A methionine sat on one helix of the target, a hemerythrin-like domain-containing protein, offering its flexible, oily side chain to an 83-residue minibinder. It belonged to a hydrophobic patch bordered by polar and charged residues.

The target sequence: MAEFFWTDDLCTGSPLIDEDHRRLIAYVNALFEAMETAGPSDAMREAMSDLVQYTREHFGREEAEMERVRYVASLAHKSEHTNLMRQIVALKEMLESGGKINVPAVEAFLSEWLREHIVRSDSKLAAALERGARAV

The starting binder: DEEEEEEEEEEIIKKEFEKVKKEIEELMEEAKEDGYPSLARQNYSFLRFIEAASEEGNDKQALRLLKVFLESMKESFEEAKKQ

Folding the sequences together gives this model.
């Protein structure tokens, strides 16, 4: 059974961002379990909807923080959020279509989808939030 | 004759898939050169997922997803370039 583990390189140092990321991982793992044990089912659809909704909330919180500190890379970071959001919504529509699901491919995609944004982009945001807190 | 129409439609879908895929690959290379490598990497993983769906015999669905993907990339890159 596939599982995405929290690792130290995912830690940004921002309590707000790190808590959201731990919850995102939990939602991703719930979807992995549902796809592997229940297949196309109400449980899988619910897990997928929960992941999409929590992702939207998480990105909204980051964008509010970016606005608060006038984050210099806010447009590029928001563009990543838009891109990632459209990808996860497209995945939801595919899973809900009733067609055959390539579970290993979905799992590989979601693992990369989550990891790349956290490691590369949210670490930079977290550093900027720390600088903004000290400057006030 | 349904078999002939289905084969013609399937070939049209495959041609359009490759055309859209090539455009996506060009945009991903541009994103790397313009300093948005995270955005390019995010899109590469999704492209591999769409290709896997096409291999499962879902060519029409895969083409629809690929077109949504292209539109998403263009919008994200246009937003990022406004800085």
């Amino acid at each position: 059974m596939a599982e995405f583990f929290w690792t130290d390189d995912l830690c940004t140092g921002s309590p707000l961002i790190d808590e959201d990321h731990r919850r995102l991982i939990a939602y991703v793992n719930a979807l992995f379990e549902a796809m592997e044990t229940a297949g196309p089912s109400d449980a899988m659809r619910e897990a997928m909807s929960d992941l999409v909704q929590y992702t939207r909330e998480h990105f909204g919180r980051e964008e509010a923080e970016m606005e608060r500190v006038r984050y210099v890379a806010s447009l590029a970071h928001k563009s990543e959020h838009t891109n990632l959001m459209r990808q996860i919504v497209a995945l939801k529509e595919m899973l809900e279509s009733g067609g055959k699901i390539n579970v290993p491919a979905v799992e590989a995609f979601l693992s990369e989808w989550l990891r790349e944004h956290i490691v590369r982009s949210d670490s930079k945001l977290a550093a900027a939030l720390e600088r903004g807190a000290r400057a006030v | 004759d349904e078999e002939e129409e289905e084969e013609e439609e399937e070939e049209i879908i495959k041609k359009e898939f490759e055309k859209v895929k090539k455009e996506i690959e060009e945009l991903m290379e541009e994103a790397k050169e313009d300093g948005y490598p995270s955005l390019a990497r995010q899109n590469y993983s999704f492209l591999r997922f769409i290709e896997a769906a096409s291999e499962e015999g879902n060519d029409k669905q895969a083409l629809r997803l690929l077109k949504v993907f292209l539109e998403s990339m263009k919008e994200s890159f246009e937003e990022a370039k406004k800085q």

That methionine was the target's M94. The binder's second helix laid F46 and F49 across the patch, while its third helix ran past the target's A90 and R86. Every structure and effect described here was computed by a predictive model, not measured. Each round mutated the parent, meaning the best design so far, and only improvements were carried forward.

## Round 1: S45→P

The binder's S45, in the second helix, rested against the target's E112. Per the model, S45→P probably enhanced recognition of the target, and it was kept. Proline touched the target's F109 as well as E112, so its nonpolar ring may have extended the hydrophobic contact. Elsewhere, binder E56 gained a hydrogen bond to target N102, while binder Q42 lost one to target E80.

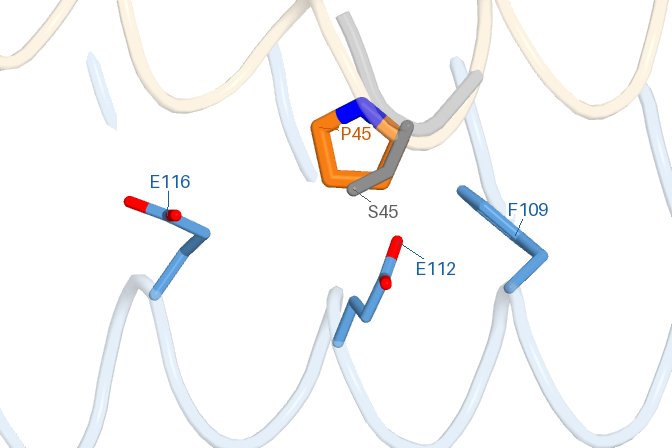
S45→P beside target F109, E112 and E116, with the old side chain in gray, the new one in orange and target residues in blue. The close-ups each come from a single predicted structure, whose polar contacts are dashed; the description keeps to bonds found in a majority of the models.

## Round 2: R41→Y

Binder R41, in the second helix, lay against the target's E116 and the similarly charged R120. Relative to the parent, R41→Y made the predicted interaction neither stronger nor weaker. Tyrosine touched only R120, and relief from charge repulsion perhaps offset the lost contact with E116.

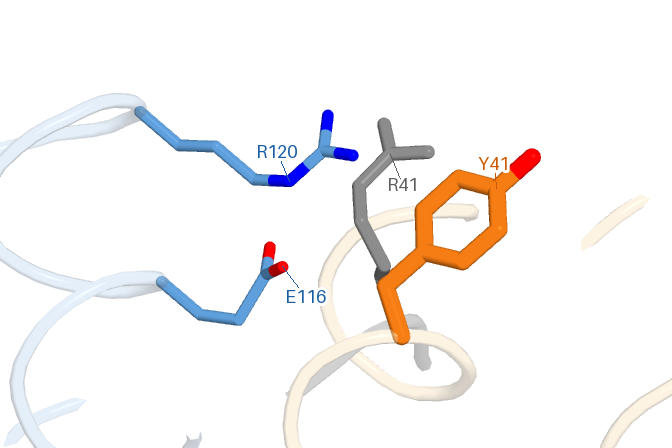
R41→Y with target E116 and R120.

## Round 3: R64→K and L65→M

On the binder's third helix, R64 formed a salt bridge with target E93, and L65 touched target M94. The predicted binding of the variant carrying R64→K and L65→M paralleled the parent's. Methionine preserved the M94 contact, but lysine found no steady partner, suggesting that the bridge from position 64 contributed little.

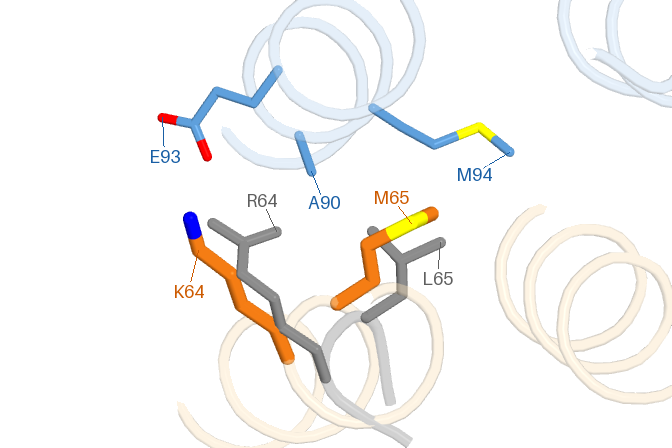
R64→K and L65→M near target A90, E93 and M94.

## Round 4: L65→M

This round changed only binder L65, the neighbor of target M94. Taken on its own, L65→M appeared binding-neutral in the model. The new side chain met M94 too, so either hydrophobic residue seemed adequate, and leucine stayed.

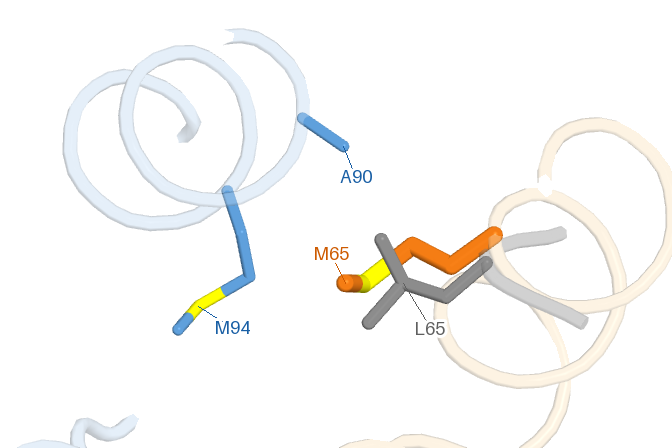
L65→M alongside target A90 and M94.

## Round 5: Q42→R

Binder Q42, in the second helix, hydrogen-bonded to target N83 and nestled among E80, L84 and E116. The affinity prediction for Q42→R came back down. Arginine formed a salt bridge with E80 but gave up the other contacts, and binder L39 came away from N83. The smaller, neutral amide probably fitted this polar niche better.

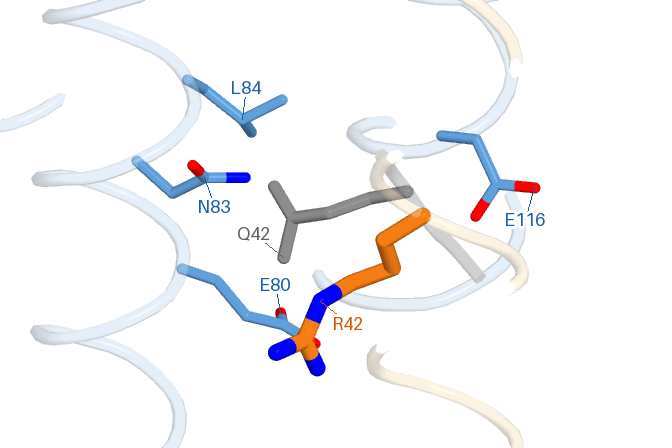
Q42→R among target E80, N83, L84 and E116.

## Round 6: E56→K

Near the end of the second helix, binder E56 hydrogen-bonded to N102 in a target loop. According to the model, E56→K probably left recognition intact. Lysine still touched N102 without the hydrogen bond, while binder Q83 gained a bond to target S79. In this parent, the charge at position 56 seemed to matter little.

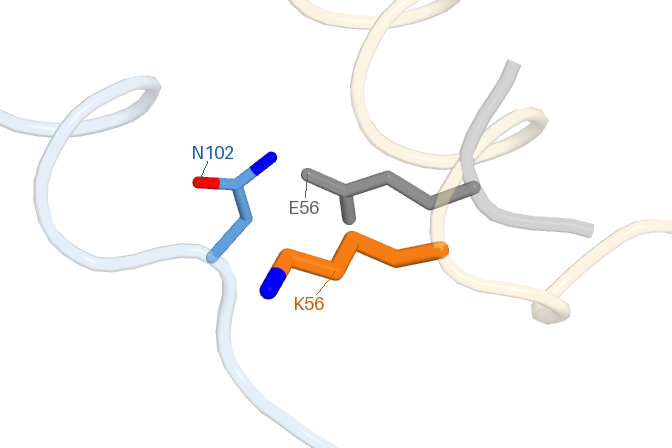
E56→K next to target N102.

## Round 7: N43→Q

Binder N43, in the second helix, made hydrogen bonds to target N83 and Q87. Compared with the parent, N43→Q neither strengthened nor weakened the modelled interaction. The longer amide kept both partners, which likely explained the tolerance. A new hydrogen bond between binder S76 and target R86 brought no evident benefit.

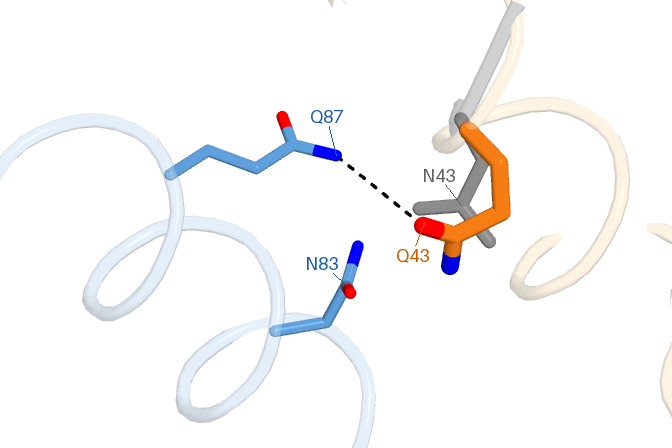
N43→Q with target N83 and Q87.

## Round 8: R64→H

This mutation replaced binder R64, the salt-bridge partner of target E93. The R64→H variant matched the parent in predicted binding. Histidine made no lasting contact with the target, which again suggested that this particular bridge was dispensable.

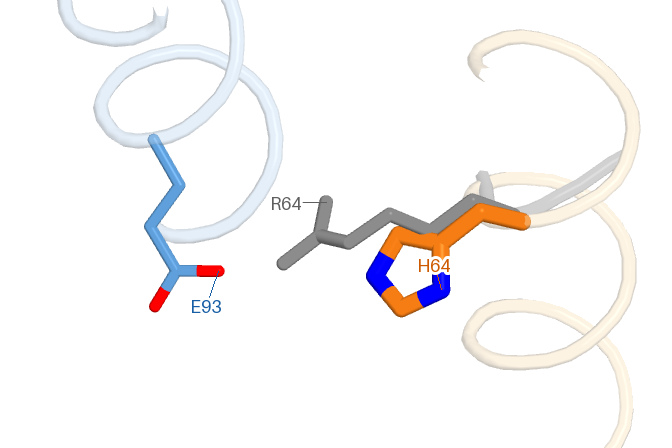
R64→H near target E93.

## Round 9: E71→T

Binder E71, on the third helix, only grazed target R86. By itself, E71→T appeared to make no difference to computed binding. Threonine had no consistent target contact, and there had probably been little to lose at this peripheral position.

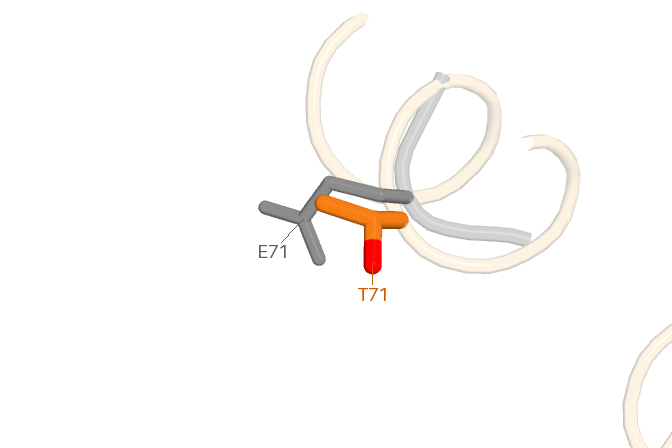
A close view of E71→T, with no target residue near enough to be drawn.

## Round 10: E75→D

One helical turn farther along, binder E75 leaned on target R86 and formed a salt bridge with it. Predicted affinity stayed flat for E75→D. The shorter aspartate scarcely reached R86, so the original bridge was apparently not essential.

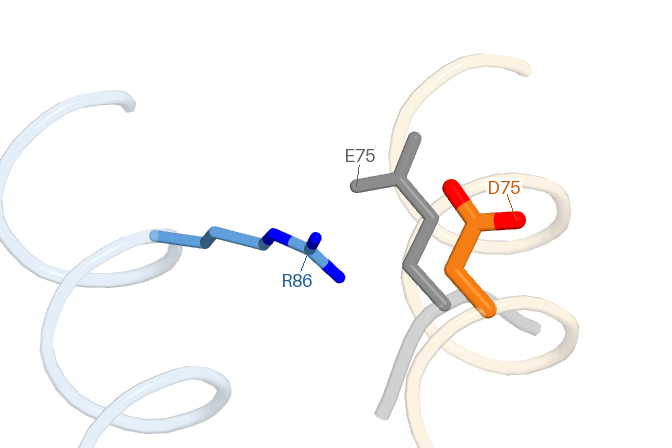
E75→D beside target R86.

## Round 11: Q42→R and E75→R

Arginine replaced both binder Q42, hydrogen-bonded to target N83, and binder E75, paired with target R86. Per the model, Q42→R with E75→R probably impaired recognition. R42 bridged to target E80 and hydrogen-bonded to target S121 but lost N83, while R75 put a positive charge beside R86. That repulsion may have hurt, although Q42→R had already been unfavorable alone.

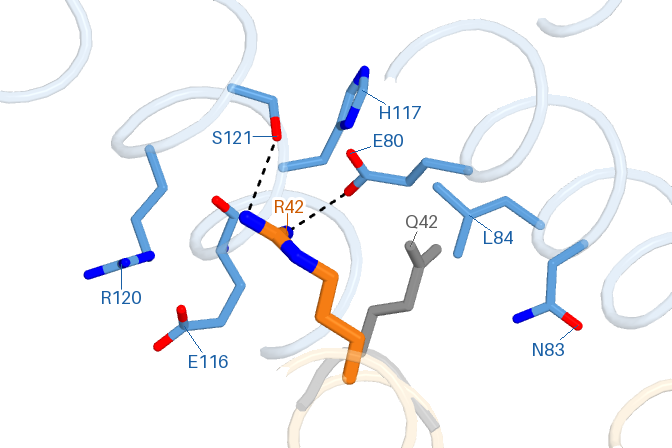
Q42→R amid target residues including E80, N83, E116 and S121.

## Round 12: V68→F

Binder V68, on the third helix, had no stable contact with the target. Relative to the parent, V68→F left the predicted interaction about as strong as before. Phenylalanine reached target A90, but binder L65 lost touch with target M94, so the ring may simply have traded one hydrophobic contact for another.

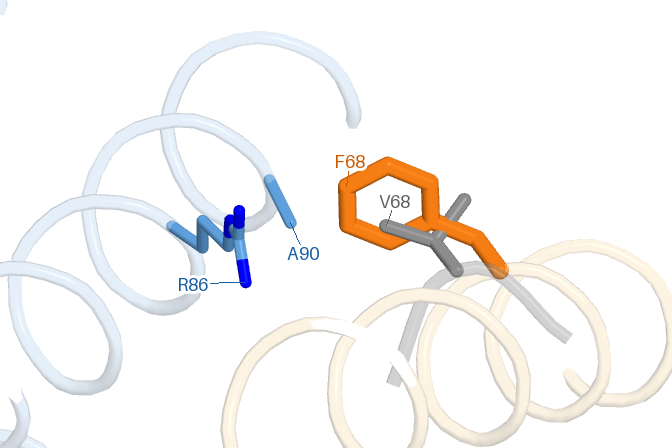
V68→F with target R86 and A90.

## Round 13: Q61→L and S72→D

On the third helix, binder Q61 touched target M94, while binder S72 touched target R86 and hydrogen-bonded to N83. The variant with Q61→L and S72→D outperformed the parent in predicted binding, and both mutations were carried forward.

Leucine offered M94 a hydrophobic neighbor, and aspartate formed a salt bridge with R86. Contacts shifted elsewhere too: binder Q42 regained its bond to target E80 and binder E56 reached target K100, while binder P45 left target F109. Both substitutions made chemical sense, but neither was tested alone, so the credit could not be divided.

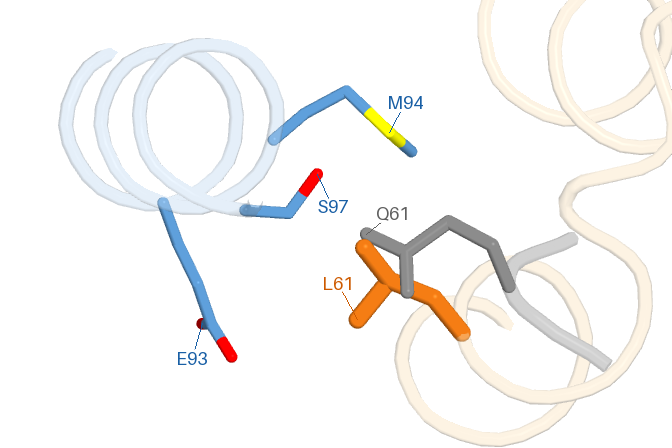
Q61→L near target E93, M94 and S97.

## Round 14: D72→Y

The binder's newly acquired D72 held a salt bridge with target R86. Taken alone, D72→Y appeared to disfavor binding in the model. Tyrosine still lay against R86 but could not pair with its charge, and binder E56 no longer rested on target K100. This suggested that an acid suited position 72 better than a bulky, neutral ring.

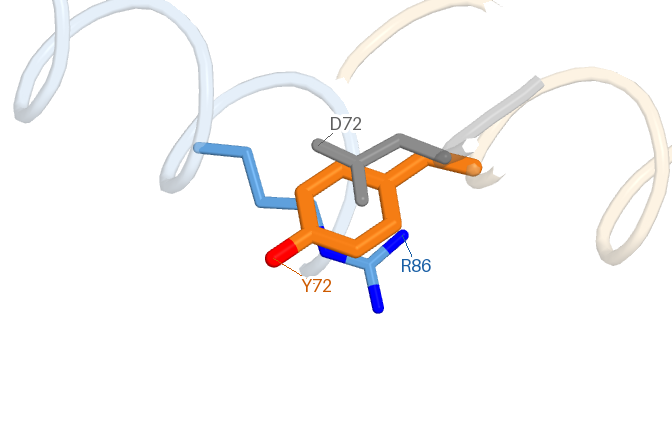
D72→Y next to target R86.

## Round 15: E56→D

By now, binder E56 had a salt bridge to target K100 as well as its hydrogen bond to N102. The affinity prediction for E56→D went down. Aspartate kept N102 but lost K100, probably because it was a carbon shorter. The K100 bridge had been absent from the parent in round 6, which may explain why lysine was tolerated then.

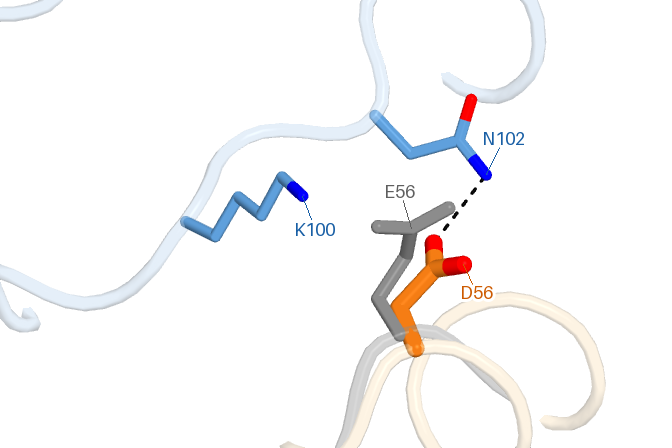
E56→D with target K100 and N102.

## Round 16: L61→E and E75→Q

Binder L61 sat against target M94, and binder E75 paired with target R86. The model indicated that L61→E with E75→Q probably preserved recognition. Glutamate still touched M94, and glutamine replaced the salt bridge with a hydrogen bond to R86. Unless opposing effects cancelled, neither the leucine nor the charge at position 75 was crucial.

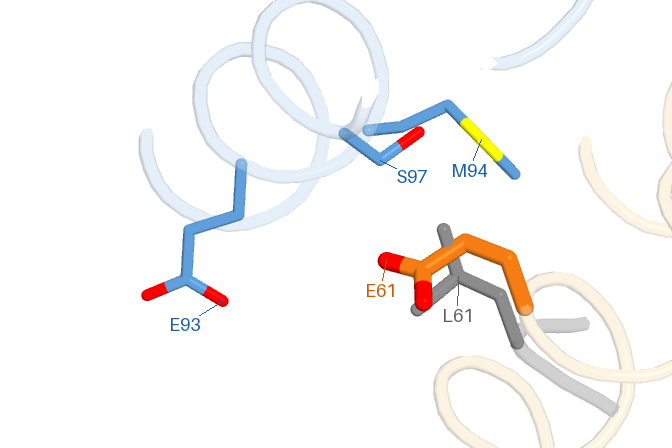
L61→E alongside target E93, M94 and S97.

## Round 17: V68→R

Binder V68 still lacked a steady partner on the target. Relative to the parent, V68→R made the predicted interaction much stronger, and it was kept. Arginine formed a salt bridge with target E93. Binder Q42 also gained a hydrogen bond to target E116, and binder L65 settled against target A90.

Length and positive charge together probably supplied what phenylalanine had not. Since the bridge from position 64 had seemed expendable, position 68 may have offered a better approach to E93.

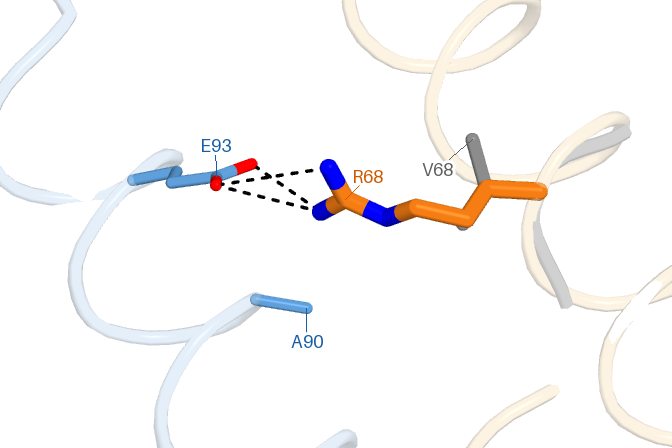
V68→R with target A90 and E93.

## Round 18: R41→Y and L61→K

Binder R41 formed a salt bridge with target E116 beside R120, while binder L61 touched target M94. The variant with R41→Y and L61→K fell far short of the parent in predicted binding. Tyrosine retained only R120, and lysine left M94 to hydrogen-bond with the target's S97 and the backbone of G98. Binder Q42 and E56 also lost their hydrogen bonds to E116 and N102, respectively.

Leaving M94 was a plausible cause, since glutamine, leucine and glutamate had all maintained that contact. However, R41→Y had been neutral only in an earlier parent, so either mutation could have contributed.

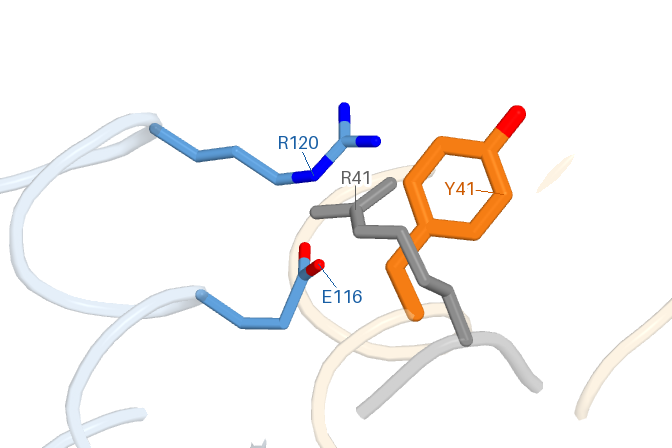
R41→Y beside target E116 and R120.

## What the predictions favored

The best design came from round 17. It carried S45→P, Q61→L, V68→R and S72→D, and its predicted binding was far better than that of the starting binder.

Its sequence: DEEEEEEEEEEIIKKEFEKVKKEIEELMEEAKEDGYPSLARQNYPFLRFIEAASEEGNDKLALRLLKRFLEDMKESFEEAKKQ

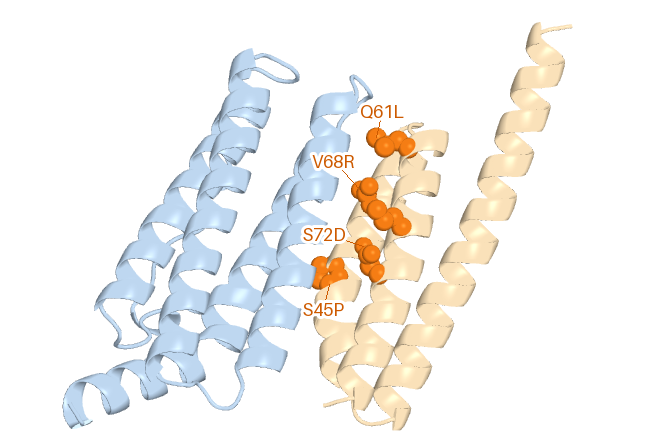
The whole final complex, with the target in pale blue, the binder in pale orange and side chains that differ from the start as orange spheres.

The favored designs had a hydrophobic center surrounded by well-placed polar partners. Binder F46 and F49 covered the target patch around A90, L91, M94, V106 and F109, although neither was ever mutated. Beside them, the predictions favored proline at binder position 45, glutamine at 42 and an amide at 43 to meet the target's N83 and Q87.

Around that center, they favored arginine at 68 facing target E93, aspartate at 72 facing target R86, and glutamate at 56, long enough to reach target K100. Position 61 did best with side chains that stayed against M94, while 64, 65, 71 and 75 tolerated modest changes. The choices to avoid, according to the model, were arginine at 42, tyrosine at 72, a shortened acid at 56, and tyrosine at 41 combined with lysine at 61.